Designing an antibody against a HicA family toxin

The target is a HicA family toxin from a type II toxin-antitoxin system in Sphingomonadaceae, and the sequence used here may be just one domain of the protein.

Target sequence: MTSGELKDLFLSTLVREAGGTRRHWRLVVGDLKIYSLDTHPHCNWSVTPSGSSAATGEVERVADALRARHPVIRD

The binder is an antibody Fv, numbered sequentially along each chain.

Starting design: VH: EVQLVESGGGLVQPGGSLRLSCAASGFDVYDFAIHWVRQAPGKGLEWVASIFLVILRRSYADSVKGRFTISADTSKNTAYLQMNSLRAEDTAVYYCAREYDRYLDYWGQGTLVTVSS VL: DIQMTQSPSSLSASVGDRVTITCRASQSIGNYLAWYQQKPGKAPKLLIYSADNLQSGVPSRFSGSRSGTDFTLTISSLQPEDFATYYCQQSGTRLWTFGQGTKVEIK

Predicted starting complex, target first:
């Protein structure tokens, strides 16, 4: 799974579950940070959402669920 | 590349049971909601059920609630529809479909279920 | 439950005609409406998503629009391959519903 595919999953999941638009959620989610597997072998990505506490809370809930299935991103 | 293939349809008596399978390829069933939509012969489309594993949510149409159970097995990349207490009005072609952004972007070709004495 | 009232139930038109199909939602669903095309013996195919966005690979003669709870699918110049049944579908709630369908027949 690539970082682009993971971001796409974030956006589609948020639209499905919380409503709103992909454009709105793209701004809330921001850019994914990808780390080297040499330093982060168990989970090599993070997200730092920005916006209201409700919006950032939804992103963090989705992040926990996607991390459980997709902890490692390659390119 | 994205494909869904339904199987398990057939002839069953009223009150009987049947399990449909939806084998997915080209994507992970964990990541996308999977829906079942049915179509009685000569009739329109009727939404039946959905499963979304990311947040562990299942939803059912009122007409099937309590009789049908949707599930998924990520190790086989397959969703299932367990149909119990079948009735003649459950006779239909059953499609599985993938949800993307609240719309069904890929559909299987369907499997026919006939409930008849 | 949100009801989708689709009209007309059927229509006949000639090749080259402009065809308009409407769906009315019983309550607000925002832009959460899709249009599907289904040919006999085949699975439905997504045409329009989010009320007015054309799905990839769908001819540009298809378009969608929204006015409040009224949604319209337009075929600007009907072609022989457009003979099919068209369904709208709302996803404004977790309990999805389809319109009853519009059968388009070519004269």
């Amino acid at each position: 799974m690539t970082s682009g595919e993971l971001k796409d999953l974030f956006l589609s999941t948020l639209v499905r579950e919380a409503g709103g638009t992909r454009r709105h959620w793209r701004l809330v989610v921001g850019d994914l940070k990808i780390y080297s597997l040499d330093t982060h072998p168990h989970c090599n990505w993070s997200v730092t959402p920005s916006g209201s506490s409700a919006a950032t809370g939804e992103v963090e809930r989705v992040a926990d669920a996607l991390r459980a299935r997709h902890p490692v991103i390659r390119d | 590349e994205v494909q869904l293939v339904e199987s398990g349809g057939g002839l069953v008596q009223p009150g009987g049971s049947l399990r449909l399978s939806c084998a997915a390829s080209g994507f992970d069933v964990y990541d996308f909601a999977i829906h079942w939509v049915r179509q009685a012969p000569g009739k329109g489309l009727e939404w039946v059920a959905s499963i979304f594993l990311v947040i562990l949510r299942r939803s059912y149409a009122d007409s099937v609630k309590g009789r049908f159970t949707i599930s998924a097995d990520t190790s086989k990349n397959t969703a299932y529809l367990q149909m119990n207490s079948l009735r003649a009005e459950d006779t239909a072609v059953y499609y599985c479909a993938r949800e993307y952004d609240r719309y069904l972007d890929y559909w299987g070709q369907g499997t026919l279920v006939t409930v008849s004495s | 439950d949100i009801q989708m009232t689709q009209s007309p139930s059927s229509l006949s038109a000639s090749v080259g005609d402009r065809v308009t199909i409407t769906c009315r939602a019983s309550q607000s669903i925002g832009n959460y409406l899709a249009w599907y095309q289904q040919k006999p013996g085949k699975a439905p195919k997504l045409l329009i998503y989010s009320a007015d966005n054309l799905q990839s690979g769908v001819p540009s003669r298809f378009s969608g629009s929204r006015s409040g709870t009224d949604f319209t699918l337009t075929i600007s110049s009907l072609q022989p391959e457009d003979f099919a049944t068209y369904y709208c579908q709302q996803s404004g709630t977790r309990l999805w519903t389809f319109g009853q369908g519009t059968k388009v027949e070519i004269k």

The site is mostly helical. On the target, one stretch runs from D8 to R22, taking in R16, E17 and a short loop at G19 and G20, while another includes R61, A65, L66, R69 and H70. At the start, the antibody's heavy-chain CDR-H1 lies against R69 and H70, CDR-H2 reaches T13, R16, E17 and L66, and CDR-H3 meets D8, S12, V15, R16 and R22.

All structures and binding effects described here come from computation, and none has been measured. Each design is made from the best so far, the incumbent, and compared with it.

The first design makes the light-chain substitution R94F in CDR-L3, where the arginine has no consistent contact with the target. Predicted binding is improved. The phenylalanine rests against target E17, while heavy-chain R57 gains close contact with E17 and heavy-chain T74 with target R69. A plausible reading is that the ring covers the aliphatic part of the glutamate, which the flexible arginine leaves unused. This design becomes the incumbent.

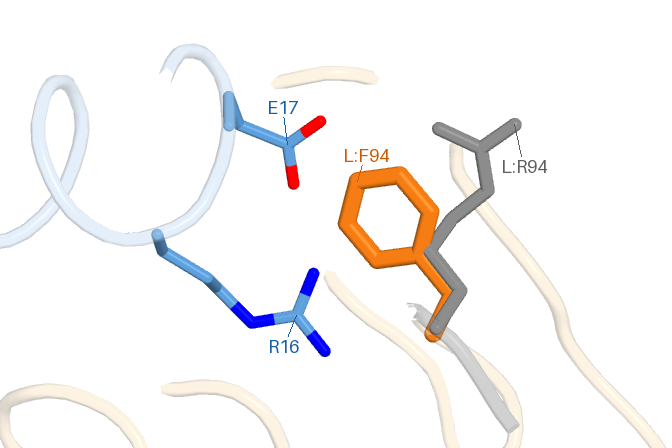
Light-chain R94F is shown near target R16 and E17, with the old side chain gray, the new one orange and target residues blue. The close-ups each come from a single predicted structure, whose polar contacts are dashed; the description keeps to bonds found in a majority of the models.

At the same position, light-chain F94W replaces the ring that touches target E17. This time predicted binding is reduced. The tryptophan finds no lasting contact, and heavy-chain R57 loses its close packing with E17. The larger indole probably cannot settle where the phenyl ring does, so F94 stays.

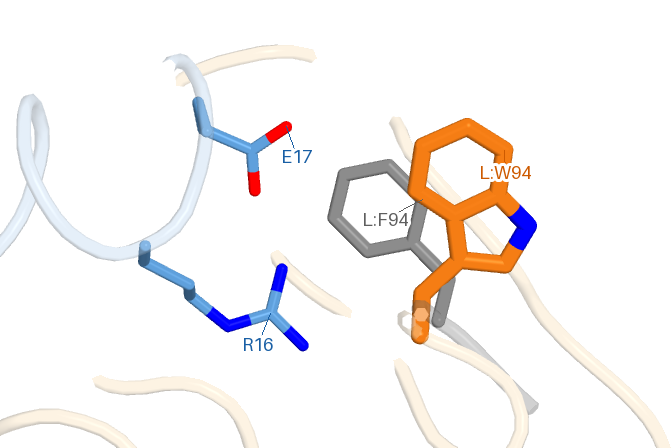
Light-chain F94W is shown with target R16 and E17.

Heavy-chain V54Y changes a CDR-H2 valine that sits against target L66. Predicted binding is greatly reduced, and the antibody can no longer be placed reliably on the target. Valine and leucine make a compact hydrophobic pair, and a tyrosine may simply be too large for the space beside this helix. The valine is kept.

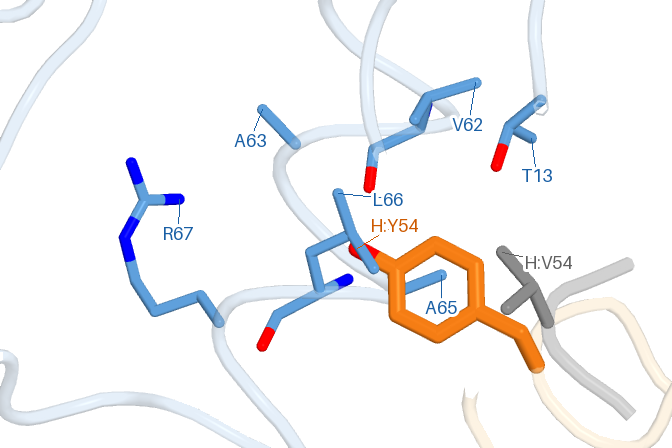
Heavy-chain V54Y is overlaid on the incumbent's pose, with target T13, V62, A63, A65, L66 and R67.

Next comes heavy-chain Y30D in CDR-H1. The tyrosine lies against target R69 and hydrogen-bonds to the backbone of A65. The result is a large reduction in predicted binding, with no dependable model of the complex. Aspartate might seem a natural partner for arginine, but heavy-chain D28 already forms a salt bridge with R69. The ring's broad surface is likely worth more than another charge, and the substitution is dropped.

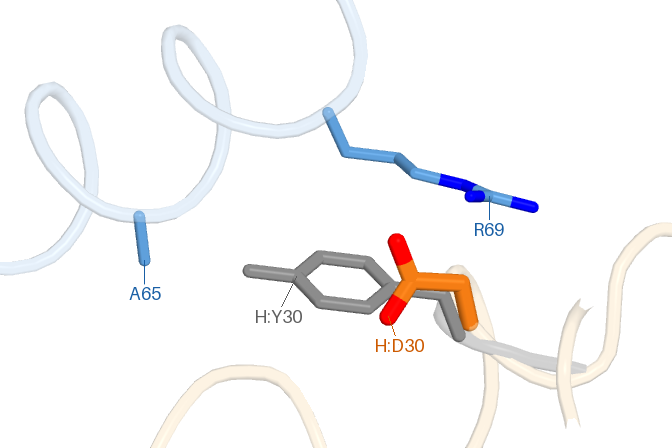
Heavy-chain Y30D is overlaid on the incumbent's pose, with target A65 and R69.

In CDR-H3, heavy-chain R102E reverses the charge of a residue that leans on target R16 and hydrogen-bonds to the backbone of V15 and R16. Predicted binding is sharply reduced, leaving the binding geometry uncertain. Arginine can donate hydrogen bonds to backbone carbonyls and glutamate cannot, which may outweigh any attraction to the positive R16. R102 is retained.

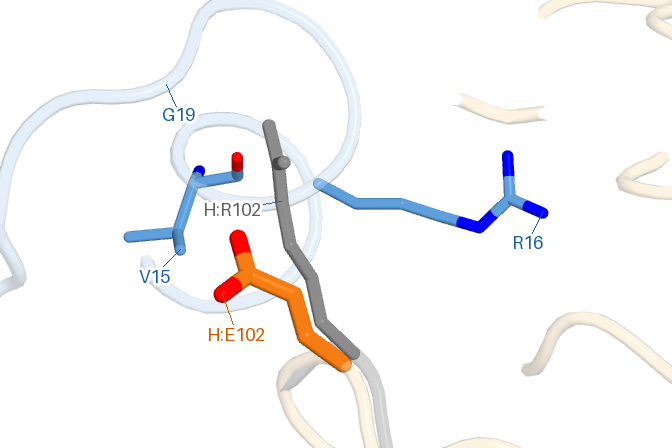
Heavy-chain R102E is overlaid on the incumbent's pose, with target V15, R16 and G19.

The following design combines heavy-chain Y30F and L56P. Y30 touches target R69 and the A65 backbone, while L56 in CDR-H2 has no regular partner. Together they improve predicted binding. F30 stays against R69 without the hydrogen bond, and P56 remains out of steady contact. Heavy-chain I55 loses a contact with target R61, and heavy-chain R57 its close packing with E17. The contacts do not explain the gain. Proline could stiffen the loop, or the hydroxyl could be costly to bury, but neither substitution can be credited alone. Both enter the new incumbent.

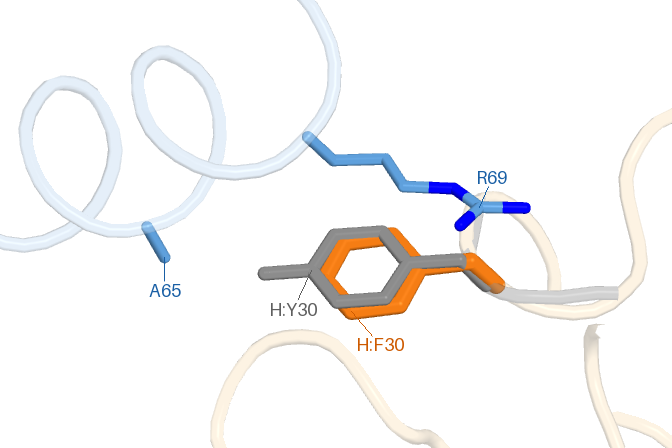
Heavy-chain Y30F is shown with target A65 and R69.

Light-chain N53T alters a CDR-L2 residue that does not engage the target. Predicted binding is essentially unchanged. The threonine also stays clear, and although heavy-chain Y100 loses its contact with target S12, the overall effect is negligible. Exchanging small polar residues away from the interface would be expected to matter little. The incumbent stands.

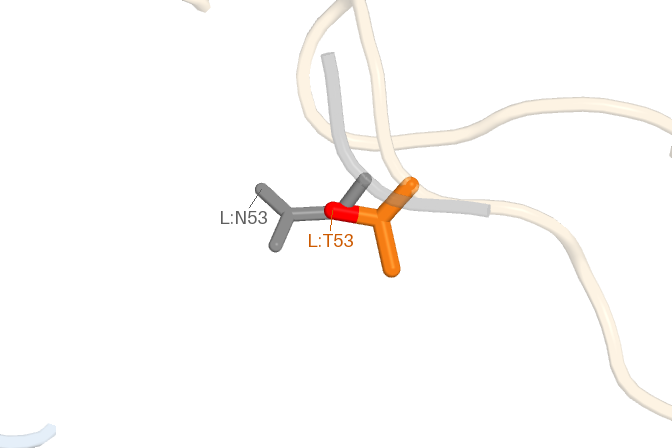
Light-chain N53T is shown, with no target residue near enough to draw.

Heavy-chain F30L and S50N are tried together. F30 rests on target R69, and S50 only grazes target R16. The pair reduces predicted binding. L30 still meets R69 and N50 still skims R16, but their surroundings shift. The backbone of heavy-chain L53 gains a hydrogen bond to R69, heavy-chain D101 gains one to S12, and light-chain Y32 reaches G19. Meanwhile heavy-chain D28 loses its salt bridge to R69, V54 leaves L66, and Y100 leaves S12. The losses apparently outweigh the gains, though either substitution could be responsible. Neither is kept.

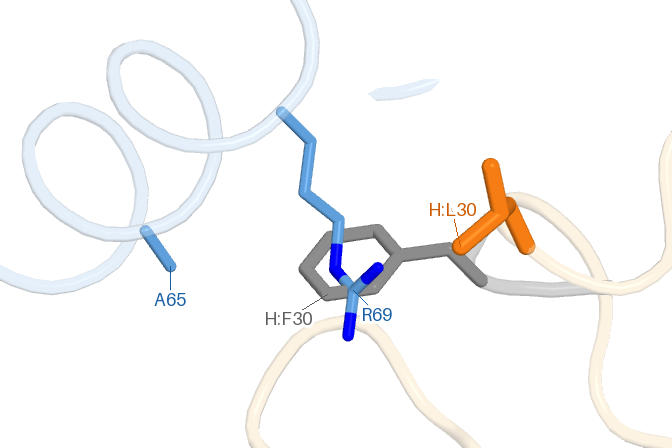
Heavy-chain F30L is shown with target A65 and R69.

Heavy-chain I55V shortens a CDR-H2 side chain that touches target E17. Predicted binding stays about the same. Valine maintains the contact, which suggests that isoleucine's extra carbon contributes little. The incumbent keeps I55.

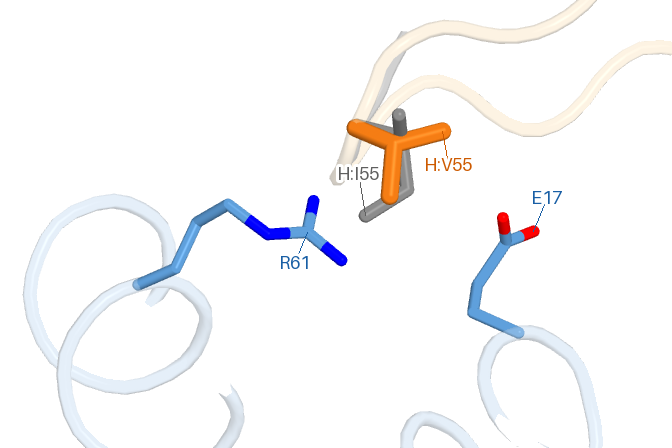
Heavy-chain I55V is shown with target E17 and R61.

Heavy-chain I55M gives that same neighbor of E17 a longer, unbranched side chain. Again there is no appreciable change in predicted binding. Methionine touches both E17 and target R61, but the added reach brings no clear benefit, perhaps because ordering a flexible side chain has its own cost. It is not carried forward.

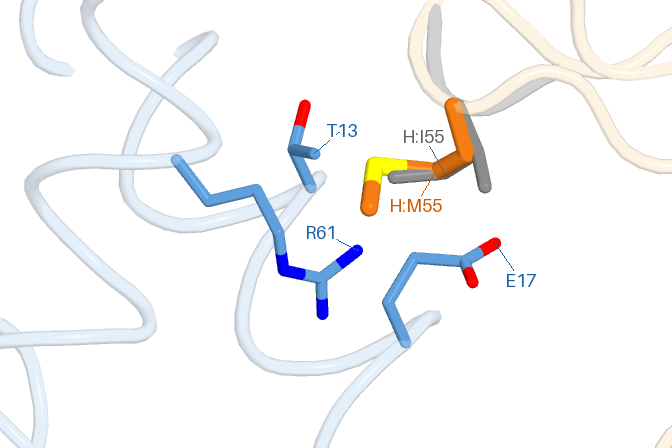
Heavy-chain I55M is shown with target T13, E17 and R61.

Heavy-chain F30Q puts a polar amide in place of the ring beside target R69. Predicted binding is much reduced, and no trustworthy arrangement of the complex emerges. As with aspartate, the likely problem is the loss of a broad, mostly nonpolar face for the arginine to lie along. F30 remains.

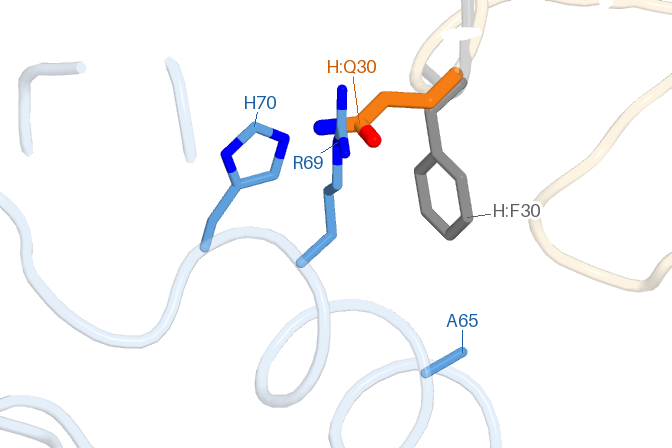
Heavy-chain F30Q is overlaid on the incumbent's pose, with target A65, R69 and H70.

Heavy-chain S50P replaces the serine at the base of CDR-H2 that lightly brushes target R16. A steep reduction in predicted binding follows, with the antibody's position left unresolved. So faint a contact hardly explains this. Proline removes a backbone hydrogen-bond donor and may distort the strand supporting the loop. The serine stays.

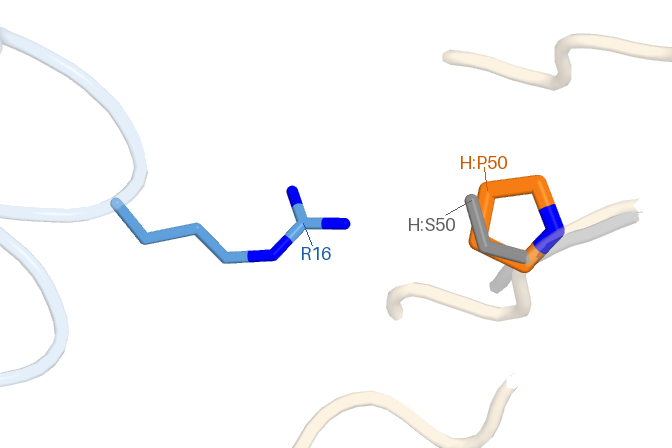
Heavy-chain S50P is overlaid on the incumbent's pose, with target R16.

Another design joins heavy-chain I55V, at the contact with target E17, to light-chain N53T, which lies off the interface. Predicted binding is effectively unchanged. V55 still touches E17 and T53 has no stable partner, so these individually neutral substitutions show no sign of cooperating. The incumbent is retained.

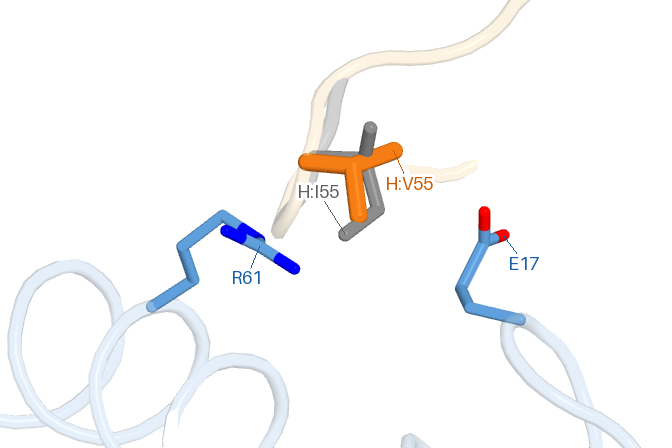
Heavy-chain I55V is shown with target E17 and R61.

Heavy-chain F52Y adds a hydroxyl to the CDR-H2 ring nestled among target T13, R16 and E17. Predicted binding is severely reduced, and the modelling yields no convincing complex. The ring is probably enclosed too tightly to accept an extra oxygen, or to offer it a hydrogen-bond partner. A conservative substitution can be costly in such a spot, and F52 is kept.

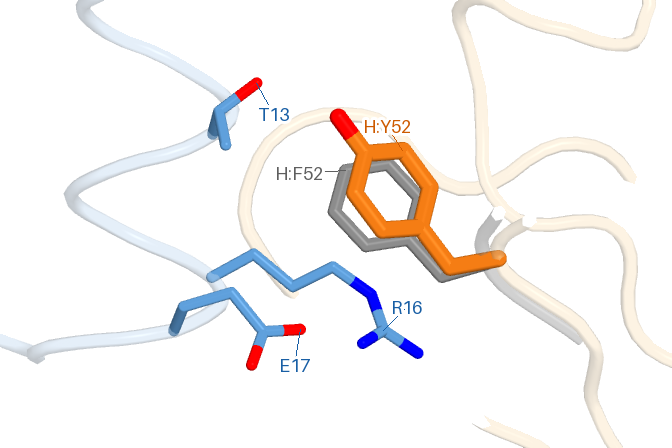
Heavy-chain F52Y is overlaid on the incumbent's pose, with target T13, R16 and E17.

Heavy-chain R57K changes a residue that forms a salt bridge with target E17 while sitting close to the like-charged R16. Predicted binding is reduced. Lysine preserves the salt bridge and avoids the close approach to R16, so the contacts do not account for the outcome. Arginine's flat guanidinium group may fit E17 better than a single amine does. R57 stays.

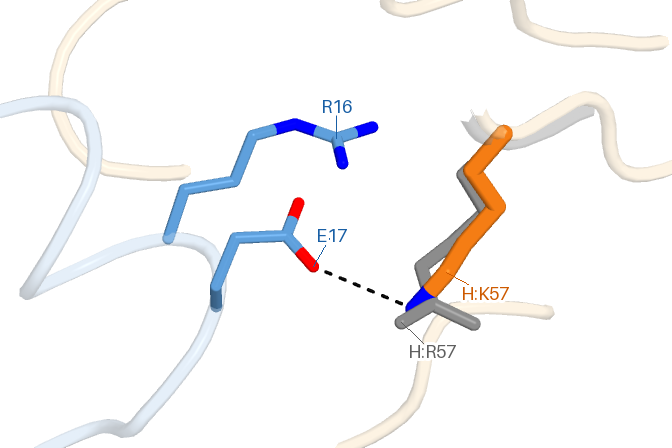
Heavy-chain R57K is shown with target R16 and E17.

Heavy-chain S50P is then paired with heavy-chain Y100F. S50 is at the fringe of target R16, while Y100 in CDR-H3 lies against D8 and S12 and hydrogen-bonds to D8 and R22. Predicted binding is greatly reduced, with no reliable placement on the target. Phenylalanine lacks the hydroxyl for side-chain hydrogen bonds, but S50P alone already has this effect, so the cost of Y100F is unknown. Both are discarded.

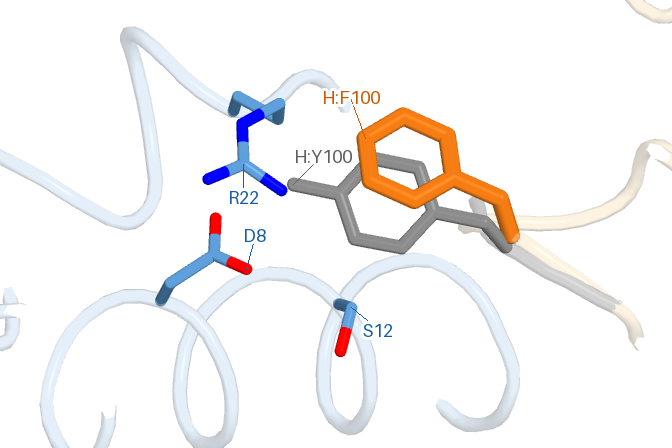
Heavy-chain Y100F is overlaid on the incumbent's pose, with target D8, S12 and R22.

Heavy-chain F30A trims the ring against target R69 down to a methyl group. The reduction in predicted binding is large, and the complex is again poorly defined. Alanine is nonpolar, so this result suggests that the position also needs enough bulk to cover the arginine. The incumbent keeps F30.

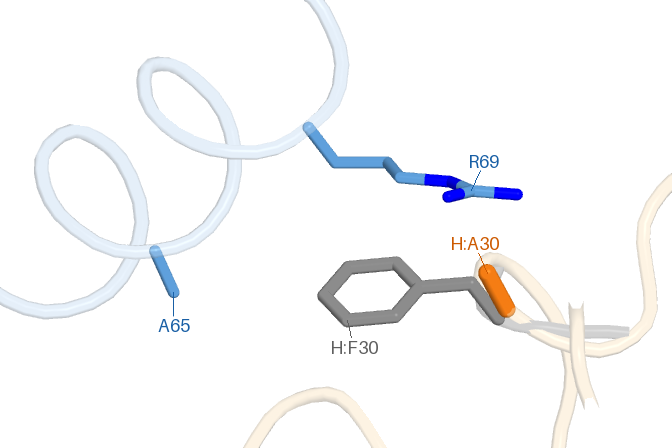
Heavy-chain F30A is overlaid on the incumbent's pose, with target A65 and R69.

The best design overall carries light-chain R94F with heavy-chain Y30F and L56P. Its predicted binding is greatly improved over the start, although the modelled interface is only moderately confident.

Final design: VH: EVQLVESGGGLVQPGGSLRLSCAASGFDVFDFAIHWVRQAPGKGLEWVASIFLVIPRRSYADSVKGRFTISADTSKNTAYLQMNSLRAEDTAVYYCAREYDRYLDYWGQGTLVTVSS VL: DIQMTQSPSSLSASVGDRVTITCRASQSIGNYLAWYQQKPGKAPKLLIYSADNLQSGVPSRFSGSRSGTDFTLTISSLQPEDFATYYCQQSGTFLWTFGQGTKVEIK

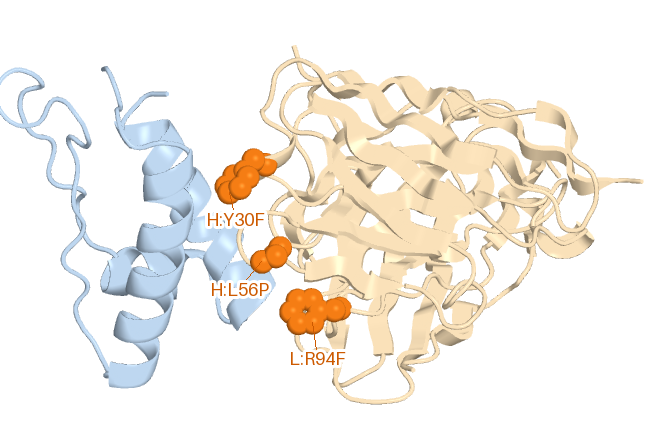
The final complex is shown with the target pale blue, the binder pale orange and side chains that differ from the start as orange spheres.

For this target, the predictions favor well-fitted nonpolar side chains laid against its long charged residues. Target R69 is best served by an aromatic ring at heavy-chain position 30, with D28 supplying the salt bridge. Around target R16 and E17, the preference is for phenylalanine at heavy-chain 52 and light-chain 94, and arginine at heavy-chain 57 and 102, the latter binding the target's backbone. Target L66 suits a compact hydrophobic residue such as heavy-chain V54. Heavy-chain P56 belongs to the best design, but its own contribution is unresolved.

The modelled interface also pairs heavy-chain D31 with target H70, E99 with R16, Y100 with D8 and R22, and D101 with R22, though no design tests these individually. Heavy-chain 55 accepts isoleucine, valine or methionine, and light-chain 53 accepts asparagine or threonine. The predictions argue against small or polar replacements for the ring at heavy-chain 30, tyrosine at 52 or 54, proline at 50, lysine at 57, glutamate at 102, and tryptophan at light-chain 94.